# Minibinder designs against a DUF5105 domain-containing protein

The target is a DUF5105 domain-containing protein from Actinomycetota.

Target sequence: MNKLAKLGTVLIALALAATVTGCSTAEQESEKASPSEVAPLYLEAMRGNVAGLKEYNPDTELTEEGVFGSANTSFLETLGVSATAEQEAQLTEAMLAGLSKVEYTIIDEQVDGENATVTVALRGLDLSSSLETQFATIGGRMTDDTDDKTVVAIVDKAWRKAPLVAEPTEVEMPFIAVSDGRWIADPQGTAAYSSAYVKLGG

Starting binder sequence: MTKEELFKKVVDIFAEELNLSEEQRKEMLELLRENIDPSNFKQAPAQIIVYGMRFSGGDLGPLVEIRKKLRKLFKEYKKENQ

Structure prediction before any mutation:
Amino acid sequence: MNKLAKLGTVLIALALAATVTGCSTAEQESEKASPSEVAPLYLEAMRGNVAGLKEYNPDTELTEEGVFGSANTSFLETLGVSATAEQEAQLTEAMLAGLSKVEYTIIDEQVDGENATVTVALRGLDLSSSLETQFATIGGRMTDDTDDKTVVAIVDKAWRKAPLVAEPTEVEMPFIAVSDGRWIADPQGTAAYSSAYVKLGG
Amino acid sequence: MTKEELFKKVVDIFAEELNLSEEQRKEMLELLRENIDPSNFKQAPAQIIVYGMRFSGGDLGPLVEIRKKLRKLFKEYKKENQ
């Protein structure tokens, strides 16, 4: 049953790909992605997969450096730790490894003129629980002579080992129609859905 | 200053910045007693921030202010306990 449905899905997808290729002479209406088709480009960028979004919206500031750049620097400062550039790169890599596990499902789309909202169920990382665990595990072996690299190792493990939150969080992704008819994620709404990728605290 | 006095001051700092209830103050004090070795002057403030995240709702802004106050508090504690 499911294998037969999968084969049917593949054949439909190939036919849709041919249709997209044929739209070069048609009105852009047939090639416009809906807000629900666009939302995964932004959601994948937050998981570290930025190529699709960069092709769709070259002016986006959601680059690998923009998504991951200074996030750990601010977090480490709240922990009272100064990391080297190499340690920051290590932590960015750990953060990407964790974020790549985030799950999402598109639930709903509402369009109102030039505005739209896509509702998404997200299972983000429970980073705060992971941090507590790693501090208890690695930190319990620390001595007064322990330097900042042990805290960096704790944070590295916390990212890589972070479980997904048990229950999805429903978030809204607002979209704006731009002059060429494309849907672009509203920059003012980025915090609402990006904050669901990482749980810090209760 | 004693370990217990230190932990009560830590909870007071969190309570002020986060407006903790009496139940939250007691919960935090128990977390500190169970998990924090304050003689580890380098790790303890960071570990305290991590446990305090249970009460901040993920907002790093208050935690930055708390971290500054913890740094001062631990300098005093270290000086008195060397």

All structures and outcomes here are computed, not measured, and may not reflect real binding.

## Arg54→Tyr + Arg67→Ser

The predicted consequence of Arg54→Tyr + Arg67→Ser for complex formation is a large loss. In the starting binder, Arg54 on helix 3 forms a salt bridge with target Glu132, and Arg67 on helix 4 lies against target Thr78, Leu79 and Gly80. The variant has no reliable placement. Losing the charge pair, the long side chain at 67, or both could be responsible.

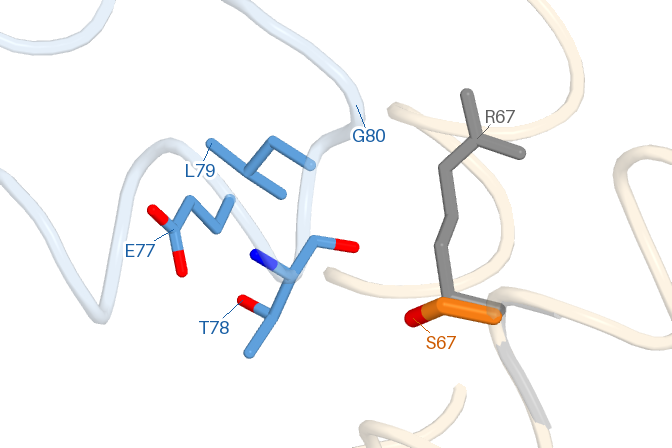
Arg67→Ser overlaid on the earlier pose near target Glu77 to Gly80, with the old side chain gray, the new one orange and target residues blue. Dashes in these pictures mark polar contacts in a single prediction; the discussion ignores those that don't recur across predictions.

## Lys42→Leu + Gln43→Glu

Lys42→Leu + Gln43→Glu is predicted to destabilize the complex severely. On binder helix 3, Lys42 originally grazes target Thr146 and Asp147, while Gln43 rests on target Gly139 and Met142. The variant cannot be placed with confidence. Removing a positive charge and adding a negative one beside an acidic target loop may cause repulsion.

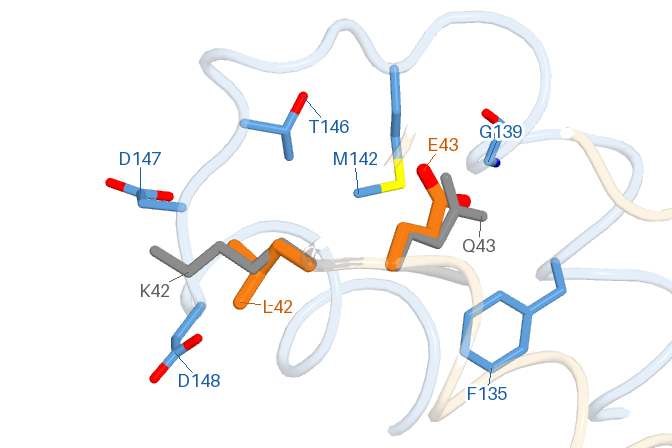
Lys42→Leu + Gln43→Glu overlaid on the earlier pose near target Phe135, Gly139, Met142 and Thr146 to Asp148.

## Ser39→Asp + Leu60→Arg

Ser39→Asp + Leu60→Arg likely makes no difference to predicted binding. Binder loop position 39 has no lasting contact either way. On helix 4, Leu60 only brushes the target, whereas Arg60 hydrogen-bonds to target Ser74. Gains and losses elsewhere may cancel, with binder Gly58 giving up its backbone hydrogen bond to target Leu200. The starting design stays.

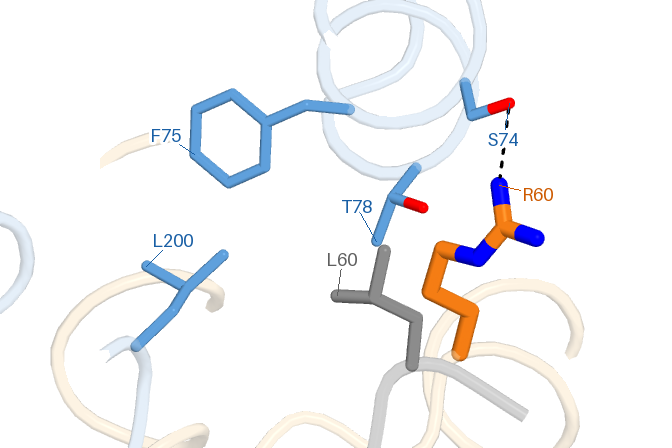
Leu60→Arg beside target Ser74, Phe75, Thr78 and Leu200.

## Tyr51→Ala

The Tyr51→Ala variant is predicted to engage the target far less strongly than the best design so far. Tyr51, on binder helix 3, lies against target Glu132, and with alanine no dependable pose emerges. The ring probably supplies surface that a methyl group cannot replace.

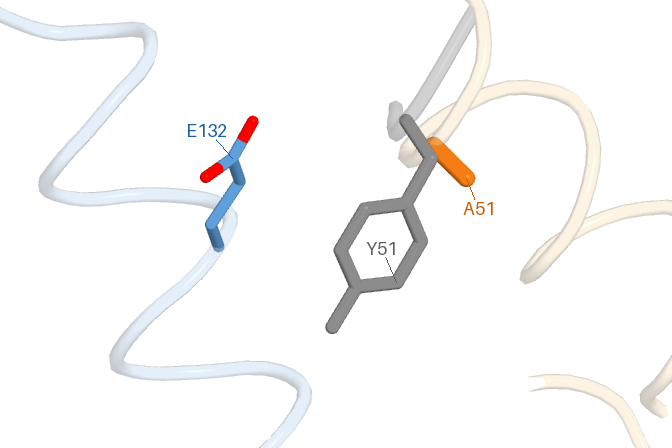
Tyr51→Ala beside target Glu132.

## Gln43→Tyr

Predicted binding improves with Gln43→Tyr. The binder's tyrosine keeps glutamine's contacts with target Gly139 and Met142, reaches Phe135 and Ile154, and hydrogen-bonds to the Phe135 backbone. A ring with a polar tip appears to suit this largely nonpolar patch. Binder Arg67 also gains a hydrogen bond to the target's Glu77 backbone. Tyr43 is carried forward.

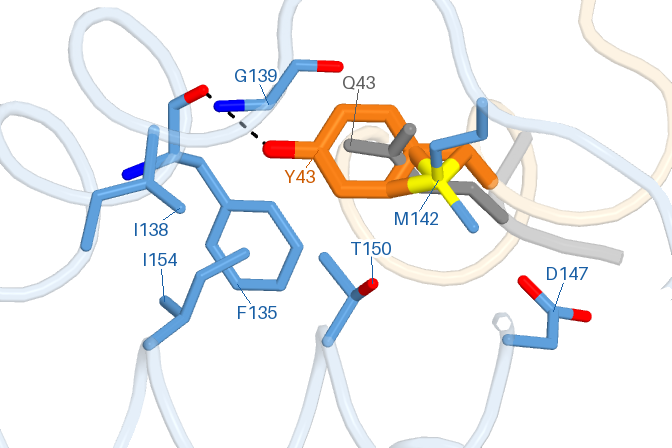
Gln43→Tyr among target Phe135, Gly139, Met142 and Ile154.

## Tyr51→Leu + Arg67→Ser

Computationally, the binder carrying Tyr51→Leu + Arg67→Ser compares very unfavorably with the best design so far. Leu51 hardly reaches target Glu132. Ser67 hydrogen-bonds to the target's Thr78 backbone but loses arginine's bond to Glu77 and its packing along Thr78 to Gly80. Both sites lose coverage, so neither can be singled out.

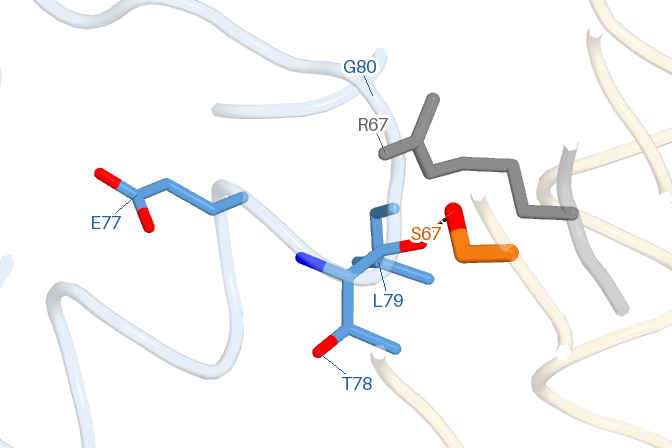
Arg67→Ser beside target Glu77, Thr78, Leu79 and Gly80.

## Arg67→Trp

For Arg67→Trp, the modelled effect on complex formation is a large loss. Arginine's contacts with target Glu77 to Gly80 give way to an uncertain pose. A rigid, bulky ring may fit poorly against this helix end, where exposed backbone carbonyls suit slimmer polar groups.

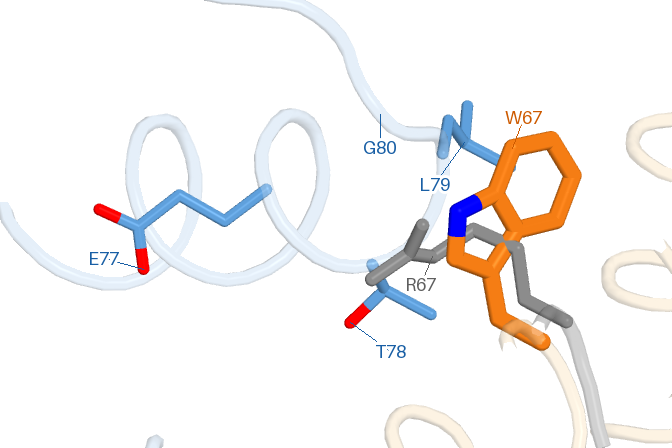
Arg67→Trp beside target Glu77, Thr78, Leu79 and Gly80.

## Ile49→Tyr

Ile49→Tyr greatly destabilizes the predicted complex. Ile49, on binder helix 3, makes a hydrophobic contact with target Leu79, and the tyrosine variant finds no convincing position. There may be too little room here for a ring and its hydroxyl.

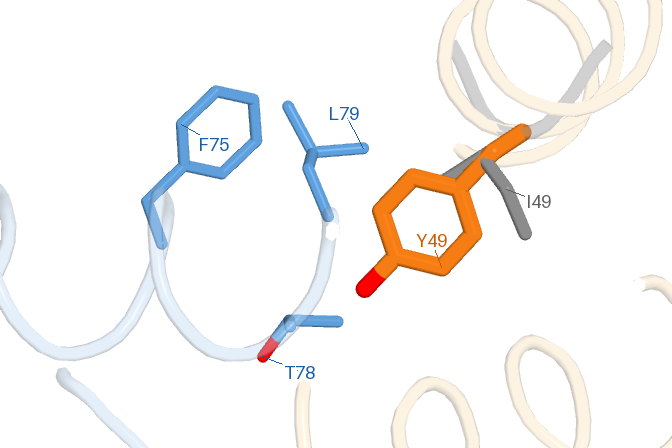
Ile49→Tyr near target Phe75, Thr78 and Leu79.

## Arg54→Val + Val64→Leu

Much worse binding is expected from Arg54→Val + Val64→Leu, and the pose is unresolved. Valine cannot reproduce Arg54's salt bridge to target Glu132, while Val64 on binder helix 4 only skims target Thr78 to begin with. The missing charge pair is the likelier cause, though it is not isolated.

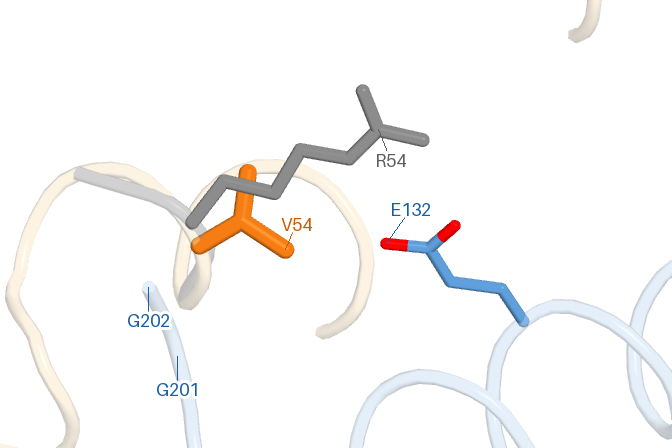
Arg54→Val overlaid on the earlier pose near target Glu132, Gly201 and Gly202.

## Arg71→Asn

The Arg71→Asn variant is predicted to engage the target about as strongly as the best design so far. Neither side chain at this helix 4 position holds a steady contact, which may explain the tolerance. Binder Arg67 rearranges and Tyr43 reaches target Thr143, without net benefit. Arg71 stays.

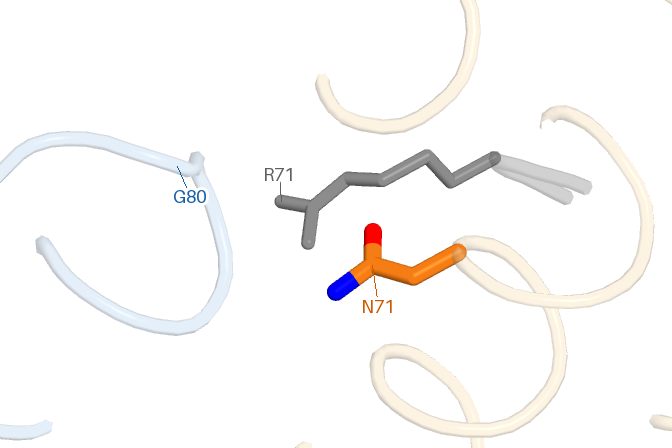
Arg71→Asn near target Gly80.

## Leu60→Val + Arg67→Lys

Predicted binding is badly impaired by Leu60→Val + Arg67→Lys. Binder Leu60 by now rests on target Phe75 and Thr78, and the shorter valine loses both. Lys67 retains target Glu77 and Thr78 but not Leu79 or Gly80, and binder Gly58 loses its bond to target Leu200. Thinner packing at either site could contribute.

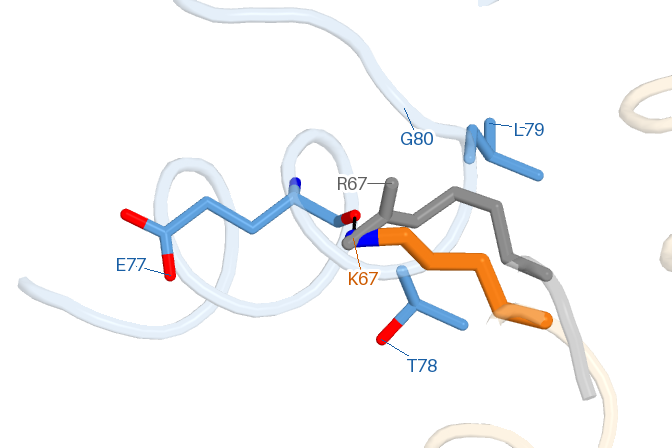
Arg67→Lys beside target Glu77, Thr78, Leu79 and Gly80.

## Val50→Asp + Lys78→His

In the model, Val50→Asp + Lys78→His binds far less favorably than the best design so far, with no trustworthy pose. Val50, on binder helix 3, sits against target Leu131, Glu132 and Phe135, where a carboxylate would probably be partly buried beside another acid. Replacing binder Lys78 on helix 4 also removes a salt bridge to target Asp144.

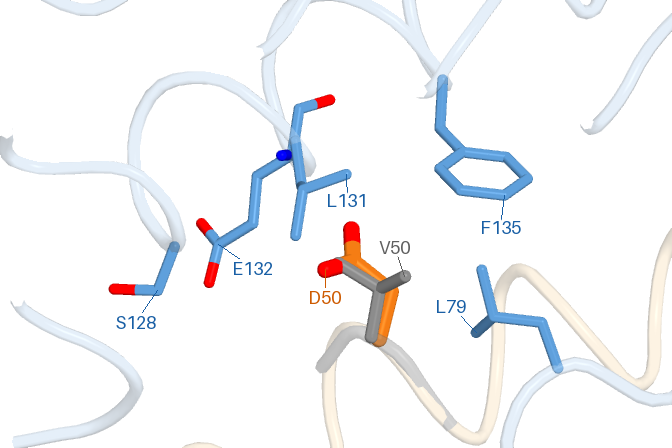
Val50→Asp overlaid on the earlier pose near target Leu79, Leu131, Glu132 and Phe135.

## Gln47→Val + Arg54→Asn

Gln47→Val + Arg54→Asn brings a large predicted loss in complex formation. On binder helix 3, Val47 keeps glutamine's contact with target Phe135, although neighboring Ala46 loses its own. Asn54 trades the salt bridge for hydrogen bonds to target Ser128 and Glu132. Neutral bonds may be a poor substitute, but valine could share the responsibility.

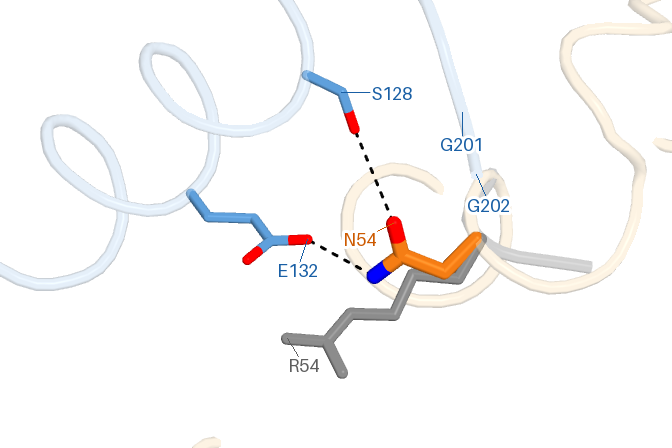
Arg54→Asn near target Ser128, Glu132, Gly201 and Gly202.

## Leu63→Arg

Leu63→Arg is expected to destabilize the complex sharply. Leu63, on binder helix 4, only just meets target Thr78, whereas arginine hydrogen-bonds to Ser74 and Thr78. However, the binder shifts: its Ile49 leaves target Leu79, Met53 leaves Phe75, and Gly58 leaves Leu200. The new bonds seem to come at the expense of hydrophobic packing.

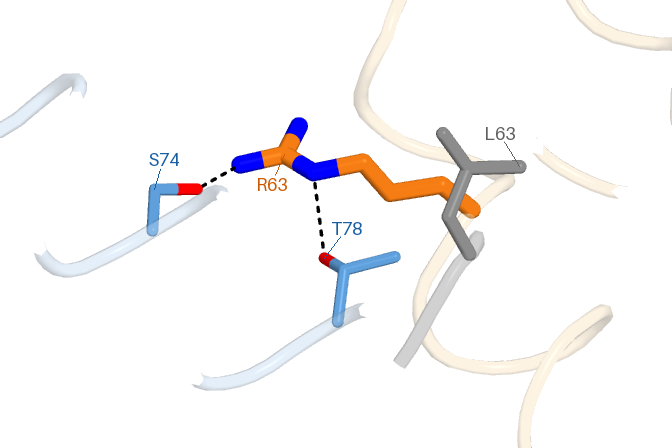
Leu63→Arg beside target Ser74 and Thr78.

## Asn19→Asp + Asn40→Phe

Asn19→Asp + Asn40→Phe likely binds better, according to the prediction. Both are binder loop positions. Residue 19 has no persistent target contact before or after, and residue 40 lies on target Met142 in both designs. Phenylalanine may suit methionine better, but the contacts do not clearly explain the gain. Both mutations are carried forward.

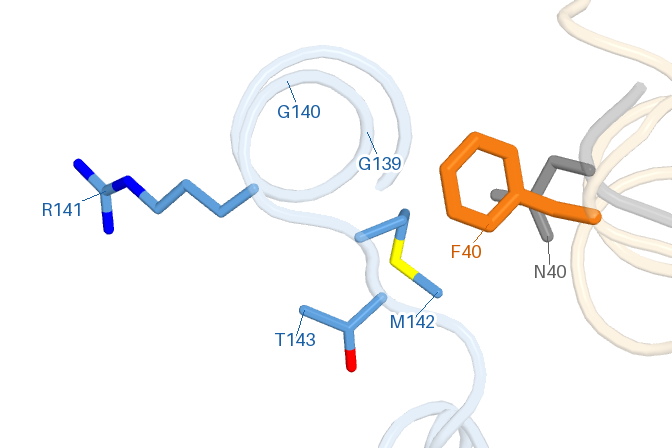
Asn40→Phe beside target Gly139 to Thr143, including Met142.

## Val64→Lys + Arg67→Asn

The Val64→Lys + Arg67→Asn variant is predicted to engage the target more strongly than the best design so far. Where valine grazes target Thr78, Lys64 lies along it, hydrogen-bonds to Ser74 and forms a salt bridge with Glu77. Binder position 67 moves its contact from target Gly80 to Thr78, and binder residues 40 to 42 gain contacts with target Asp145. Lysine's charge pair is a plausible contributor, but the mutations are only tested together. Both are kept.

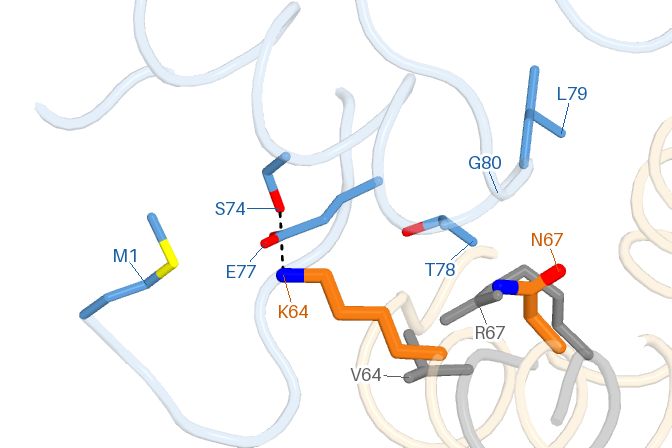
Val64→Lys + Arg67→Asn near target Ser74, Glu77, Thr78 and Gly80.

## The resulting binder and the target's preferences

The best design overall carries Asn19→Asp + Asn40→Phe + Gln43→Tyr + Val64→Lys + Arg67→Asn. It has a confidently modelled interface and is predicted to bind far better than the starting binder.

Final binder sequence: MTKEELFKKVVDIFAEELDLSEEQRKEMLELLRENIDPSFFKYAPAQIIVYGMRFSGGDLGPLKEINKKLRKLFKEYKKENQ

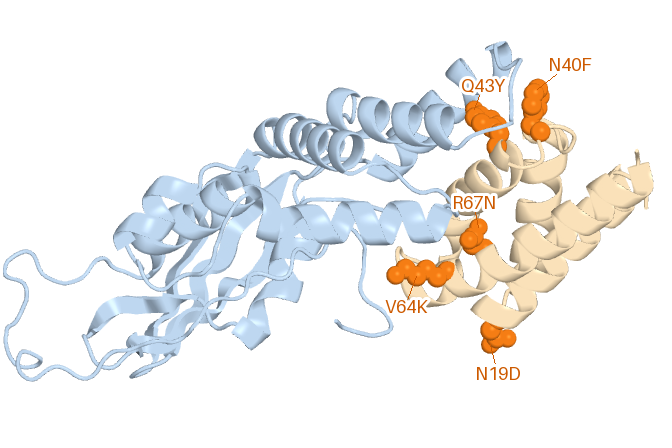
The whole final complex, with the target pale blue, the binder pale orange and side chains that differ from the start as orange spheres.

The predictions favor a nonpolar center on binder helix 3, with Ala46, Ile49, Val50 and Met53 covering target Phe75, Leu79, Leu131 and Phe135. Beside it, they favor tyrosine at binder position 43, the only gain traced to a single mutation, and Tyr51 and positively charged Arg54 against target Glu132.

At the edges, the preferred design pairs binder Lys42 with target Asp148 and binder Lys64 with target Glu77, and sets Phe40 on target Met142. Its Leu60 and Leu63 cover target Phe75 and Thr78, while backbone hydrogen bonds secure target Asp145 and Leu200. Position 67 need not be arginine, since asparagine serves alongside Lys64.

The predictions argue against tyrosine at binder position 49, tryptophan at 67, alanine at 51 and arginine at 63, where added hydrogen bonds accompany disrupted packing. Less directly, from paired mutations, they discourage acids at 43 or 50 and removal of the positive charge at 54.